Recognition of a bacterial pyridoxine/pyridoxamine 5'-phosphate oxidase by a minibinder

The target was a bacterial pyridoxine/pyridoxamine 5'-phosphate oxidase, or possibly one domain of it, with this sequence: MLSPEVRAFLAEPRFAVLATINGDGSPQQTVMWYDLEGDAILMNTAEGRIKAGNLRRDPRVSICVEDGYRYVTITGRACLIEDQERAQADIVRLAMRYHGEERARSIAEQFRGQRRITILVPIERVSAHGF

The starting design was a minibinder of 73 residues: MTPEDKELFERIVKKRYGSEDVESLVAVNPKPEPGGKRRVDLEISHKGKPYVAKLLLDKDDRVLELNIFPLDV

All structures and binding changes described here came from a computational assessment of predicted interfaces, and none was measured.

The site on the target combined nonpolar side chains, among them Phe15, Val31, Met32 and Trp33, with a helix bearing Tyr98, His99 and Arg103. It also offered the basic Arg49 and Lys51, and a stretch running from the acidic Glu66 and Asp67 to Arg70. The binder faced this surface with its strands and its C-terminal tail. Each candidate carried mutations in the binder and was made from, and compared with, the best design so far, called the baseline.

Following Lys31Ala + Glu43Thr + Lys54Glu, the complex was predicted to be far less stable. In the baseline, the binder's loop residue Lys31 lay near the like charge of target Arg70. Glu43, on the binder's second strand, rested against target Phe15 and hydrogen-bonded to Trp33 and His99, while Lys54, on its third strand, formed a salt bridge with target Glu66. The candidate could not be placed reliably. Shortening a hydrogen-bond acceptor and reversing a paired charge were both plausible causes, but their effects could not be separated.

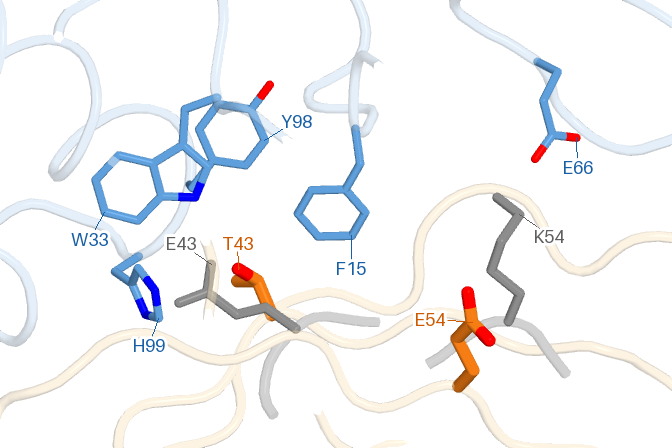
Glu43Thr and Lys54Glu, with old side chains in gray, new ones in orange, and target Phe15, Trp33, Glu66, Tyr98 and His99 in blue. These views use one predicted model apiece and draw its polar contacts as dashes; some don't hold up in repeat predictions, and the text doesn't count them.

The Leu25Thr + Arg39Asn candidate's predicted binding paralleled the baseline's. On the first strand, Thr25 kept the leucine's contacts with target His99 and Arg103 and added a hydrogen bond to the histidine. On the second, Asn39 gave up the arginine's packing against target Asp67 and Gly68. A gain may have offset a loss, or neither may have mattered much, and the pair was not kept.

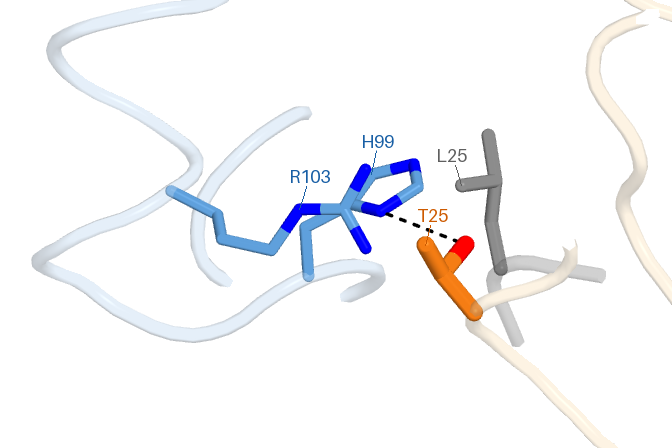
Leu25Thr beside target His99 and Arg103.

Val28Pro + Arg39Lys + Glu43Thr was flagged as probably far looser than the baseline, and no dependable model of the complex emerged. Binder Val28 had only grazed target Pro13 and Phe15, but a proline there could have distorted the first strand. Lys39 conserved the arginine's charge, whereas Thr43 again removed the carboxylate that had engaged target Trp33 and His99.

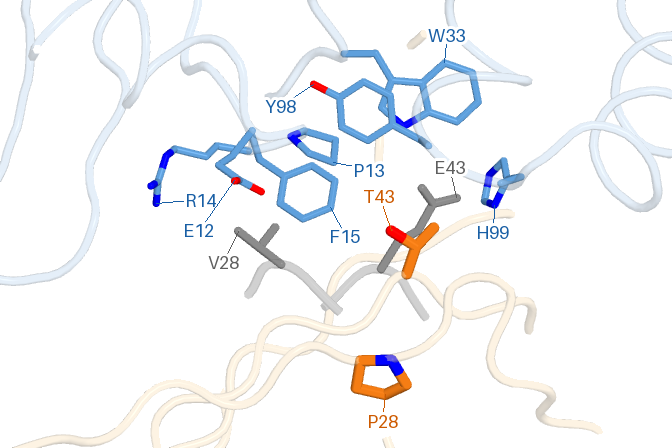
Glu43Thr and Val28Pro with target residues including Pro13, Phe15, Trp33 and His99.

In computed binding, the Leu42Val candidate was essentially unchanged. The second-strand leucine had made only glancing contact with target Phe15, and the smaller valine made none that persisted. Elsewhere, binder Phe69 gained contact with target Val31 while binder Val26 lost contact with target His99. The mutation was not adopted.

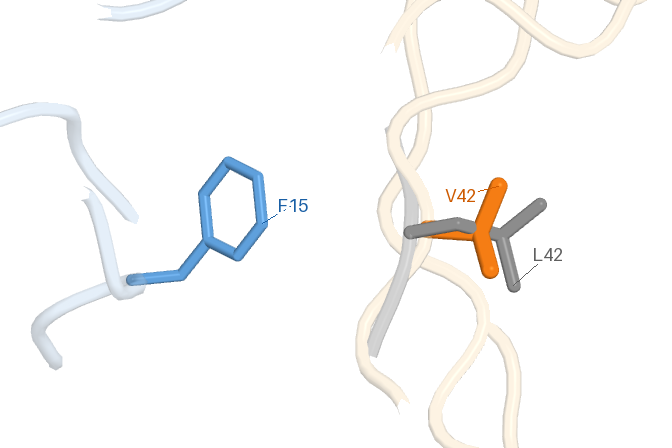
Leu42Val near target Phe15.

The Val28Ile + Lys31Gln + Lys54Ala change hurt predicted binding. Ile28 stayed at the margin near target Pro13, and Gln31 replaced a like-charge encounter with neutral packing against target Arg70. Ala54, however, forfeited the salt bridge to target Glu66, and binder Leu25 slipped away from target His99. The missing ion pair was a reasonable suspect, although it was never removed on its own.

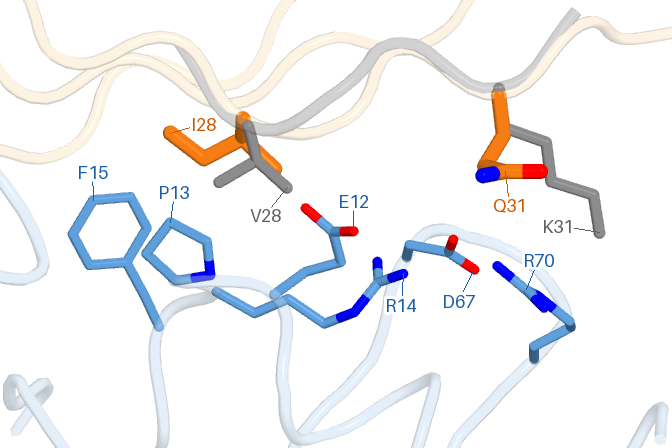
Lys31Gln and Val28Ile with target residues including Pro13, Phe15, Asp67 and Arg70.

Following Arg39Phe + Leu42Arg + Pro70Val, the modelled complex was less stable. Phe39 lay against target Gly68 and Tyr69, where the arginine had met Asp67 and Gly68. Arg42 lost the leucine's light touch on target Phe15, and Val70, on the fourth strand, brushed target Val31 much as the proline had. Binder Val26 also lost contact with target His99. None of these small shifts stood out as the cause.

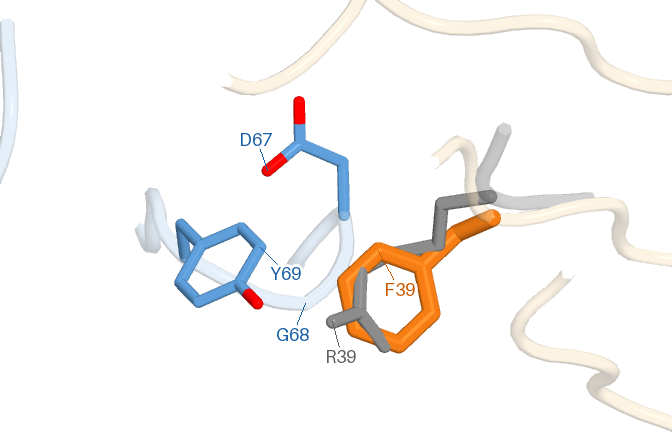
Arg39Phe beside target Asp67, Gly68 and Tyr69.

The Leu25Met + Val28Thr + Arg39Ala candidate underperformed the baseline in predicted binding. Met25 lost target His99 and scarcely reached Arg103, Ala39 left the interface, and binder Val26 parted from target Tyr98. In exchange, Thr28 settled against target Pro13 and Phe15, and binder Lys31 formed a salt bridge with target Asp67. Since the contacts of position 39 had been lost earlier without net cost, poorer packing along the target helix seemed the likelier explanation.

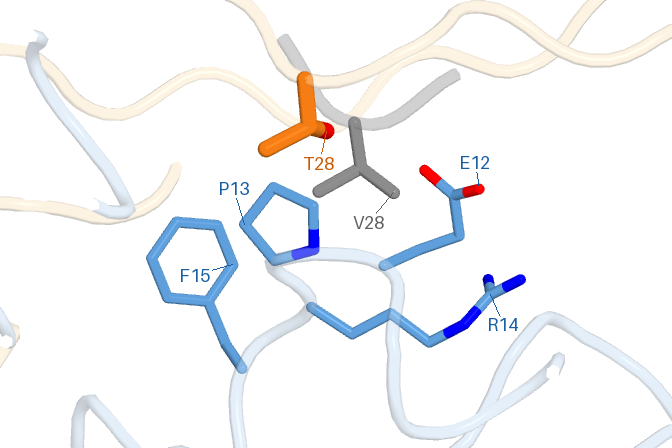
Val28Thr with target Glu12, Pro13, Arg14 and Phe15.

Glu43Thr alone was predicted to bind far more loosely than the baseline, and its position on the target became uncertain. This isolated a mutation shared by two earlier candidates and showed that it sufficed for a large loss, without clearing its companions. Threonine can form hydrogen bonds, but it was presumably too short to replace a carboxylate that reached across target Phe15 to both Trp33 and His99.

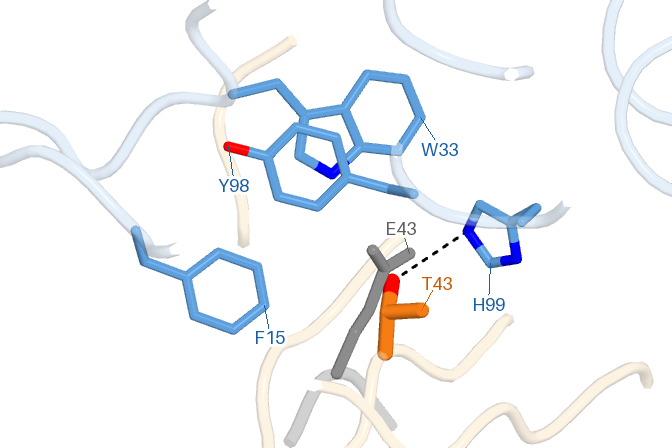
Glu43Thr among target Phe15, Trp33, Tyr98 and His99.

In modelled binding, the Val52Ser candidate was impaired. On the third strand, serine still touched target Phe15, as valine had, and binder Lys54 even added packing against target Glu66. The difference probably lay in the quality of the contact, since a small hydroxyl-bearing side chain covers an aromatic ring less well than a branched hydrocarbon and costs more to remove from water.

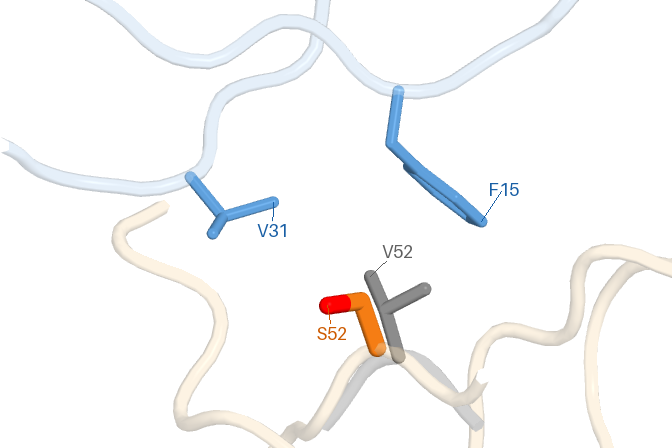
Val52Ser beside target Phe15 and Val31.

The Val52Pro change was predicted to hurt binding severely, and it left no trustworthy arrangement in which to check the contact with target Phe15. Nonpolar character alone was evidently not enough here. Proline lacks the backbone amide hydrogen used in strand pairing, so it may have disturbed the binder's sheet.

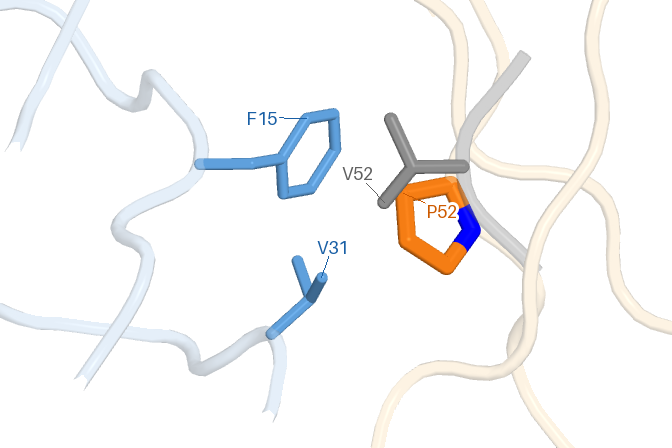
Val52Pro beside target Phe15 and Val31.

Following Pro30Gly, the complex was predicted to be more stable. The loop proline had made no lasting contact, and glycine only skimmed target Asp67. Its neighbour Lys31, however, gained a backbone hydrogen bond to that aspartate and shed its like-charge encounter with target Arg70. Glycine's greater backbone freedom probably let the loop settle into a better fit. This candidate replaced the starting design as the baseline.

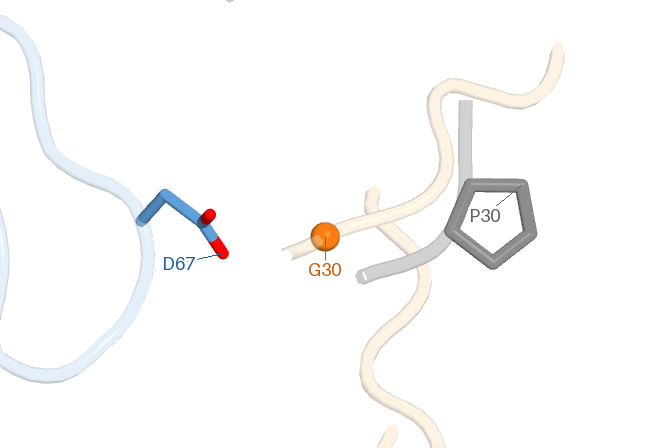
Pro30Gly near target Asp67.

The Asp72Thr candidate's predicted binding fell far below the baseline's. In the binder's tail, Asp72 had lain against target Thr30, made a backbone-to-backbone hydrogen bond with Val31, and formed salt bridges with Arg49 and Lys51. The candidate could not be positioned with confidence. Threonine could in principle have kept the backbone bond, so the loss of negative charge beside two basic residues was the likeliest cause.

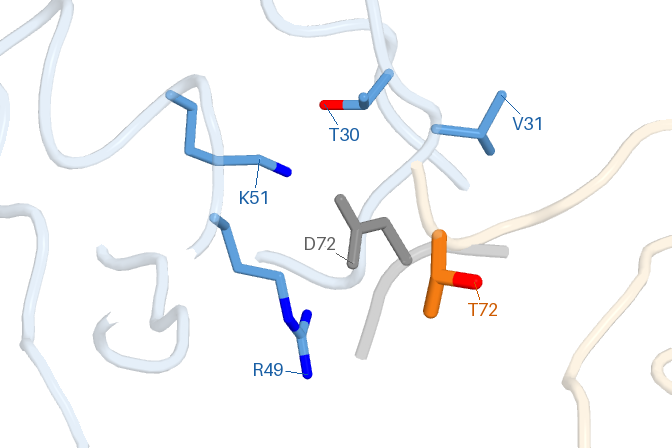
Asp72Thr, laid onto the earlier design's pose, with target Thr30, Val31, Arg49 and Lys51.

Val28Leu + Lys31Met + Glu43Asp was expected to bind far more loosely than the baseline. Position 28 moved from target Pro13 to Phe15 and Tyr98. Met31 touched target Asp67 but lost the backbone hydrogen bond to it, along with the packing against target Arg70. Asp43 kept the hydrogen bonds to target Trp33 and His99, yet no longer packed against the tryptophan. Those bonds were therefore no guarantee of success, although the shorter acid could not be blamed alone.

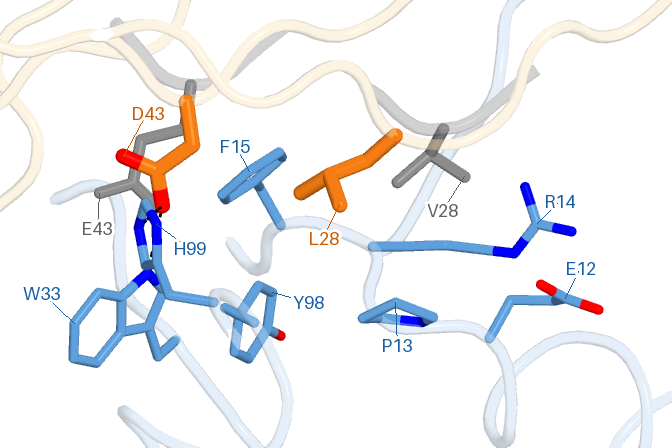
Glu43Asp and Val28Leu with target residues including Pro13, Phe15, Trp33, Tyr98 and His99.

In computed binding, the Glu43Val candidate was greatly impaired, and no convincing complex was obtained. Valine offered nonpolar surface to target Phe15, but its side chain had neither the glutamate's reach nor any means of hydrogen bonding to target Trp33 and His99. Together with the threonine and aspartate candidates, this suggested that the position needed both length and an acceptor.

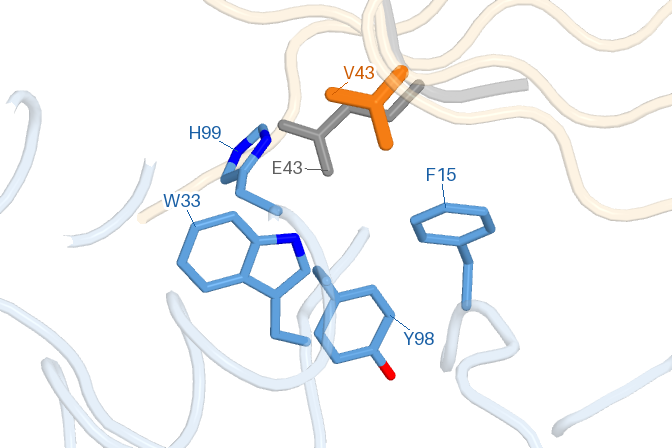
Glu43Val among target Phe15, Trp33, Tyr98 and His99.

The Tyr17Leu + Asn29Pro change helped predicted binding, and both mutations joined Pro30Gly in the baseline. Position 17, in the binder's first helix, had no persistent target contact before or after, while position 29, at the end of the first strand, only grazed target Arg14 in either form. The contacts did not explain the gain. Proline may have helped set the backbone's shape, but neither mutation was tried alone.

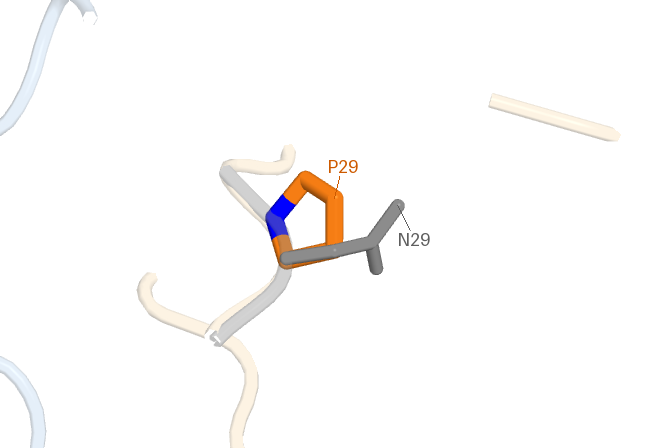
Asn29Pro, with no target residue close enough to be drawn.

Following Leu56His, the modelled complex was about equally stable. Neither side chain at this third-strand position engaged the target, which was consistent with the indifference to added polarity. The baseline kept its leucine.

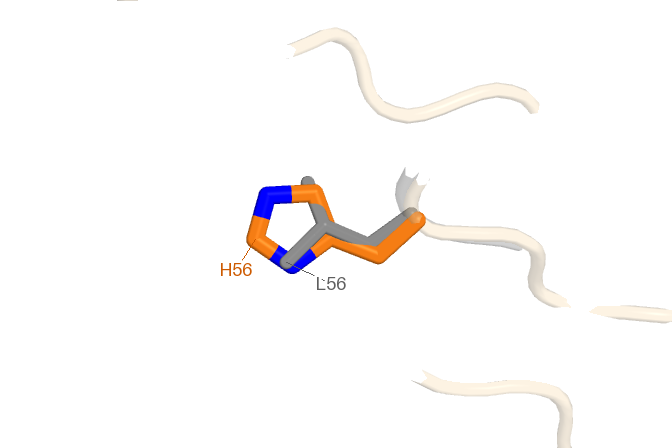
Leu56His, with no target residue close enough to be drawn.

The Glu65Ser candidate's predicted binding roughly matched the baseline's. This fourth-strand glutamate had no steady partner on the target, so removing its charge broke no interfacial ion pair. Serine found no partner either and was not carried forward.

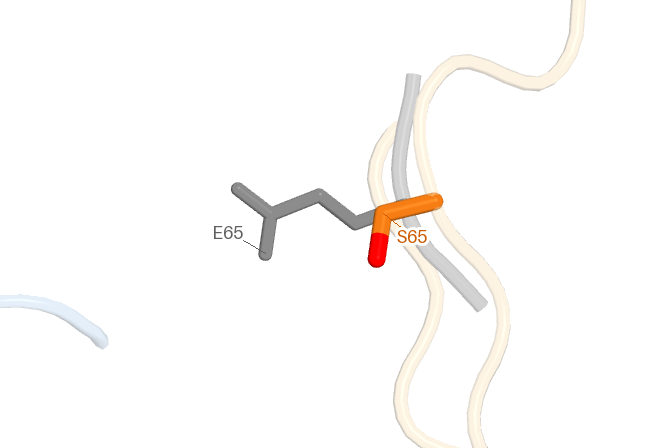
Glu65Ser, with no target residue close enough to be drawn.

Val26Phe was flagged as probably indistinguishable from the baseline in computed binding. On the first strand, valine had rested on target His99, whereas the larger ring reached Pro13 and Tyr98. Binder Val28 gained contact with target Arg14, and binder Val52 lost contact with target Val31. The extra bulk appeared only to redistribute the packing, and valine stayed.

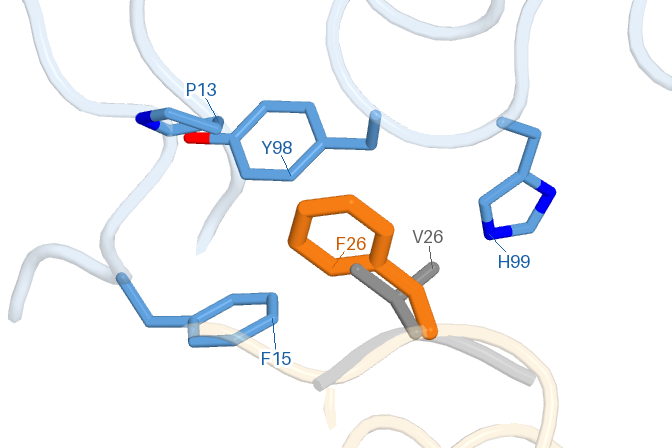
Val26Phe among target Pro13, Phe15, Tyr98 and His99.

In predicted binding, the Glu7Ala + Ser24Val + Val63Ala candidate was improved, and it became the baseline. The positions lay in the binder's first helix, its first strand and a loop, respectively, and none held a contact with the target before or after. Elsewhere, binder Pro29 gained a backbone hydrogen bond to target Arg14. An indirect adjustment of the fold was plausible, but no single mutation could be credited.

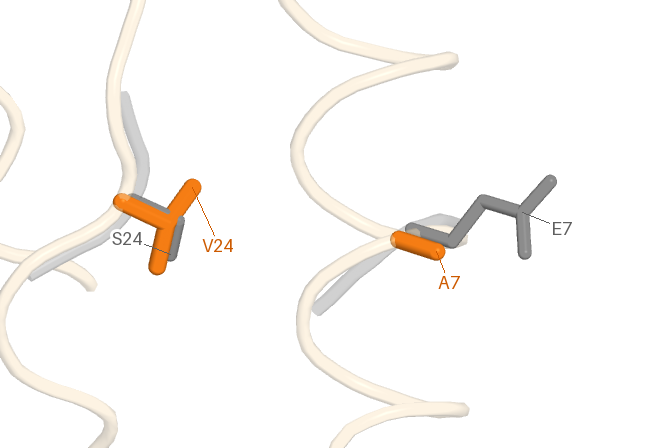
Glu7Ala and Ser24Val, with no target residue close enough to be drawn.

The best design overall thus carried Glu7Ala + Tyr17Leu + Ser24Val + Asn29Pro + Pro30Gly + Val63Ala. It was predicted to bind far better than the starting design, and its interface was modelled with confidence.

Its sequence was: MTPEDKALFERIVKKRLGSEDVEVLVAVPGKPEPGGKRRVDLEISHKGKPYVAKLLLDKDDRALELNIFPLDV

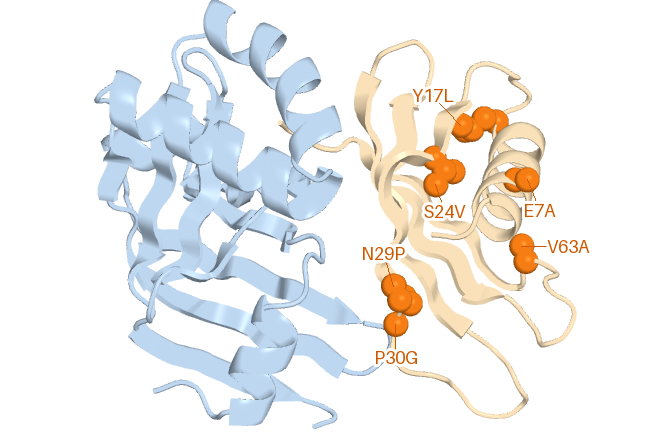
The whole final complex, with the target in pale blue, the binder in pale orange, and side chains that differ from the start as orange spheres.

The predictions favored a binder anchored by two acids: Glu43, reaching across target Phe15 to Trp33 and His99, and Asp72, paired with target Arg49 and Lys51. Nonpolar packing surrounded them, with binder Val52 on target Phe15 and Val31, and binder Leu25 and Val26 along the target helix, where Thr25 (alongside Asn39) and Phe26 were tolerated. Binder Phe69, Leu71 and Val73 together covered target Val31, Met32, Trp33 and Phe111, although they were never varied. A positive charge at binder position 54, opposite target Glu66, seemed worth keeping on the evidence of combined mutations.

The predicted gains left these side chains intact and came from the rim and the scaffold. The preferred binder had Pro29 and Gly30 where the first strand entered a loop, with backbone hydrogen bonds from its positions 29 and 31 to target Arg14 and Asp67. The predictions disfavored a shorter or uncharged residue at binder position 43, loss of the acid at 72, serine or proline at 52, and combinations that sacrificed the salt bridge at 54.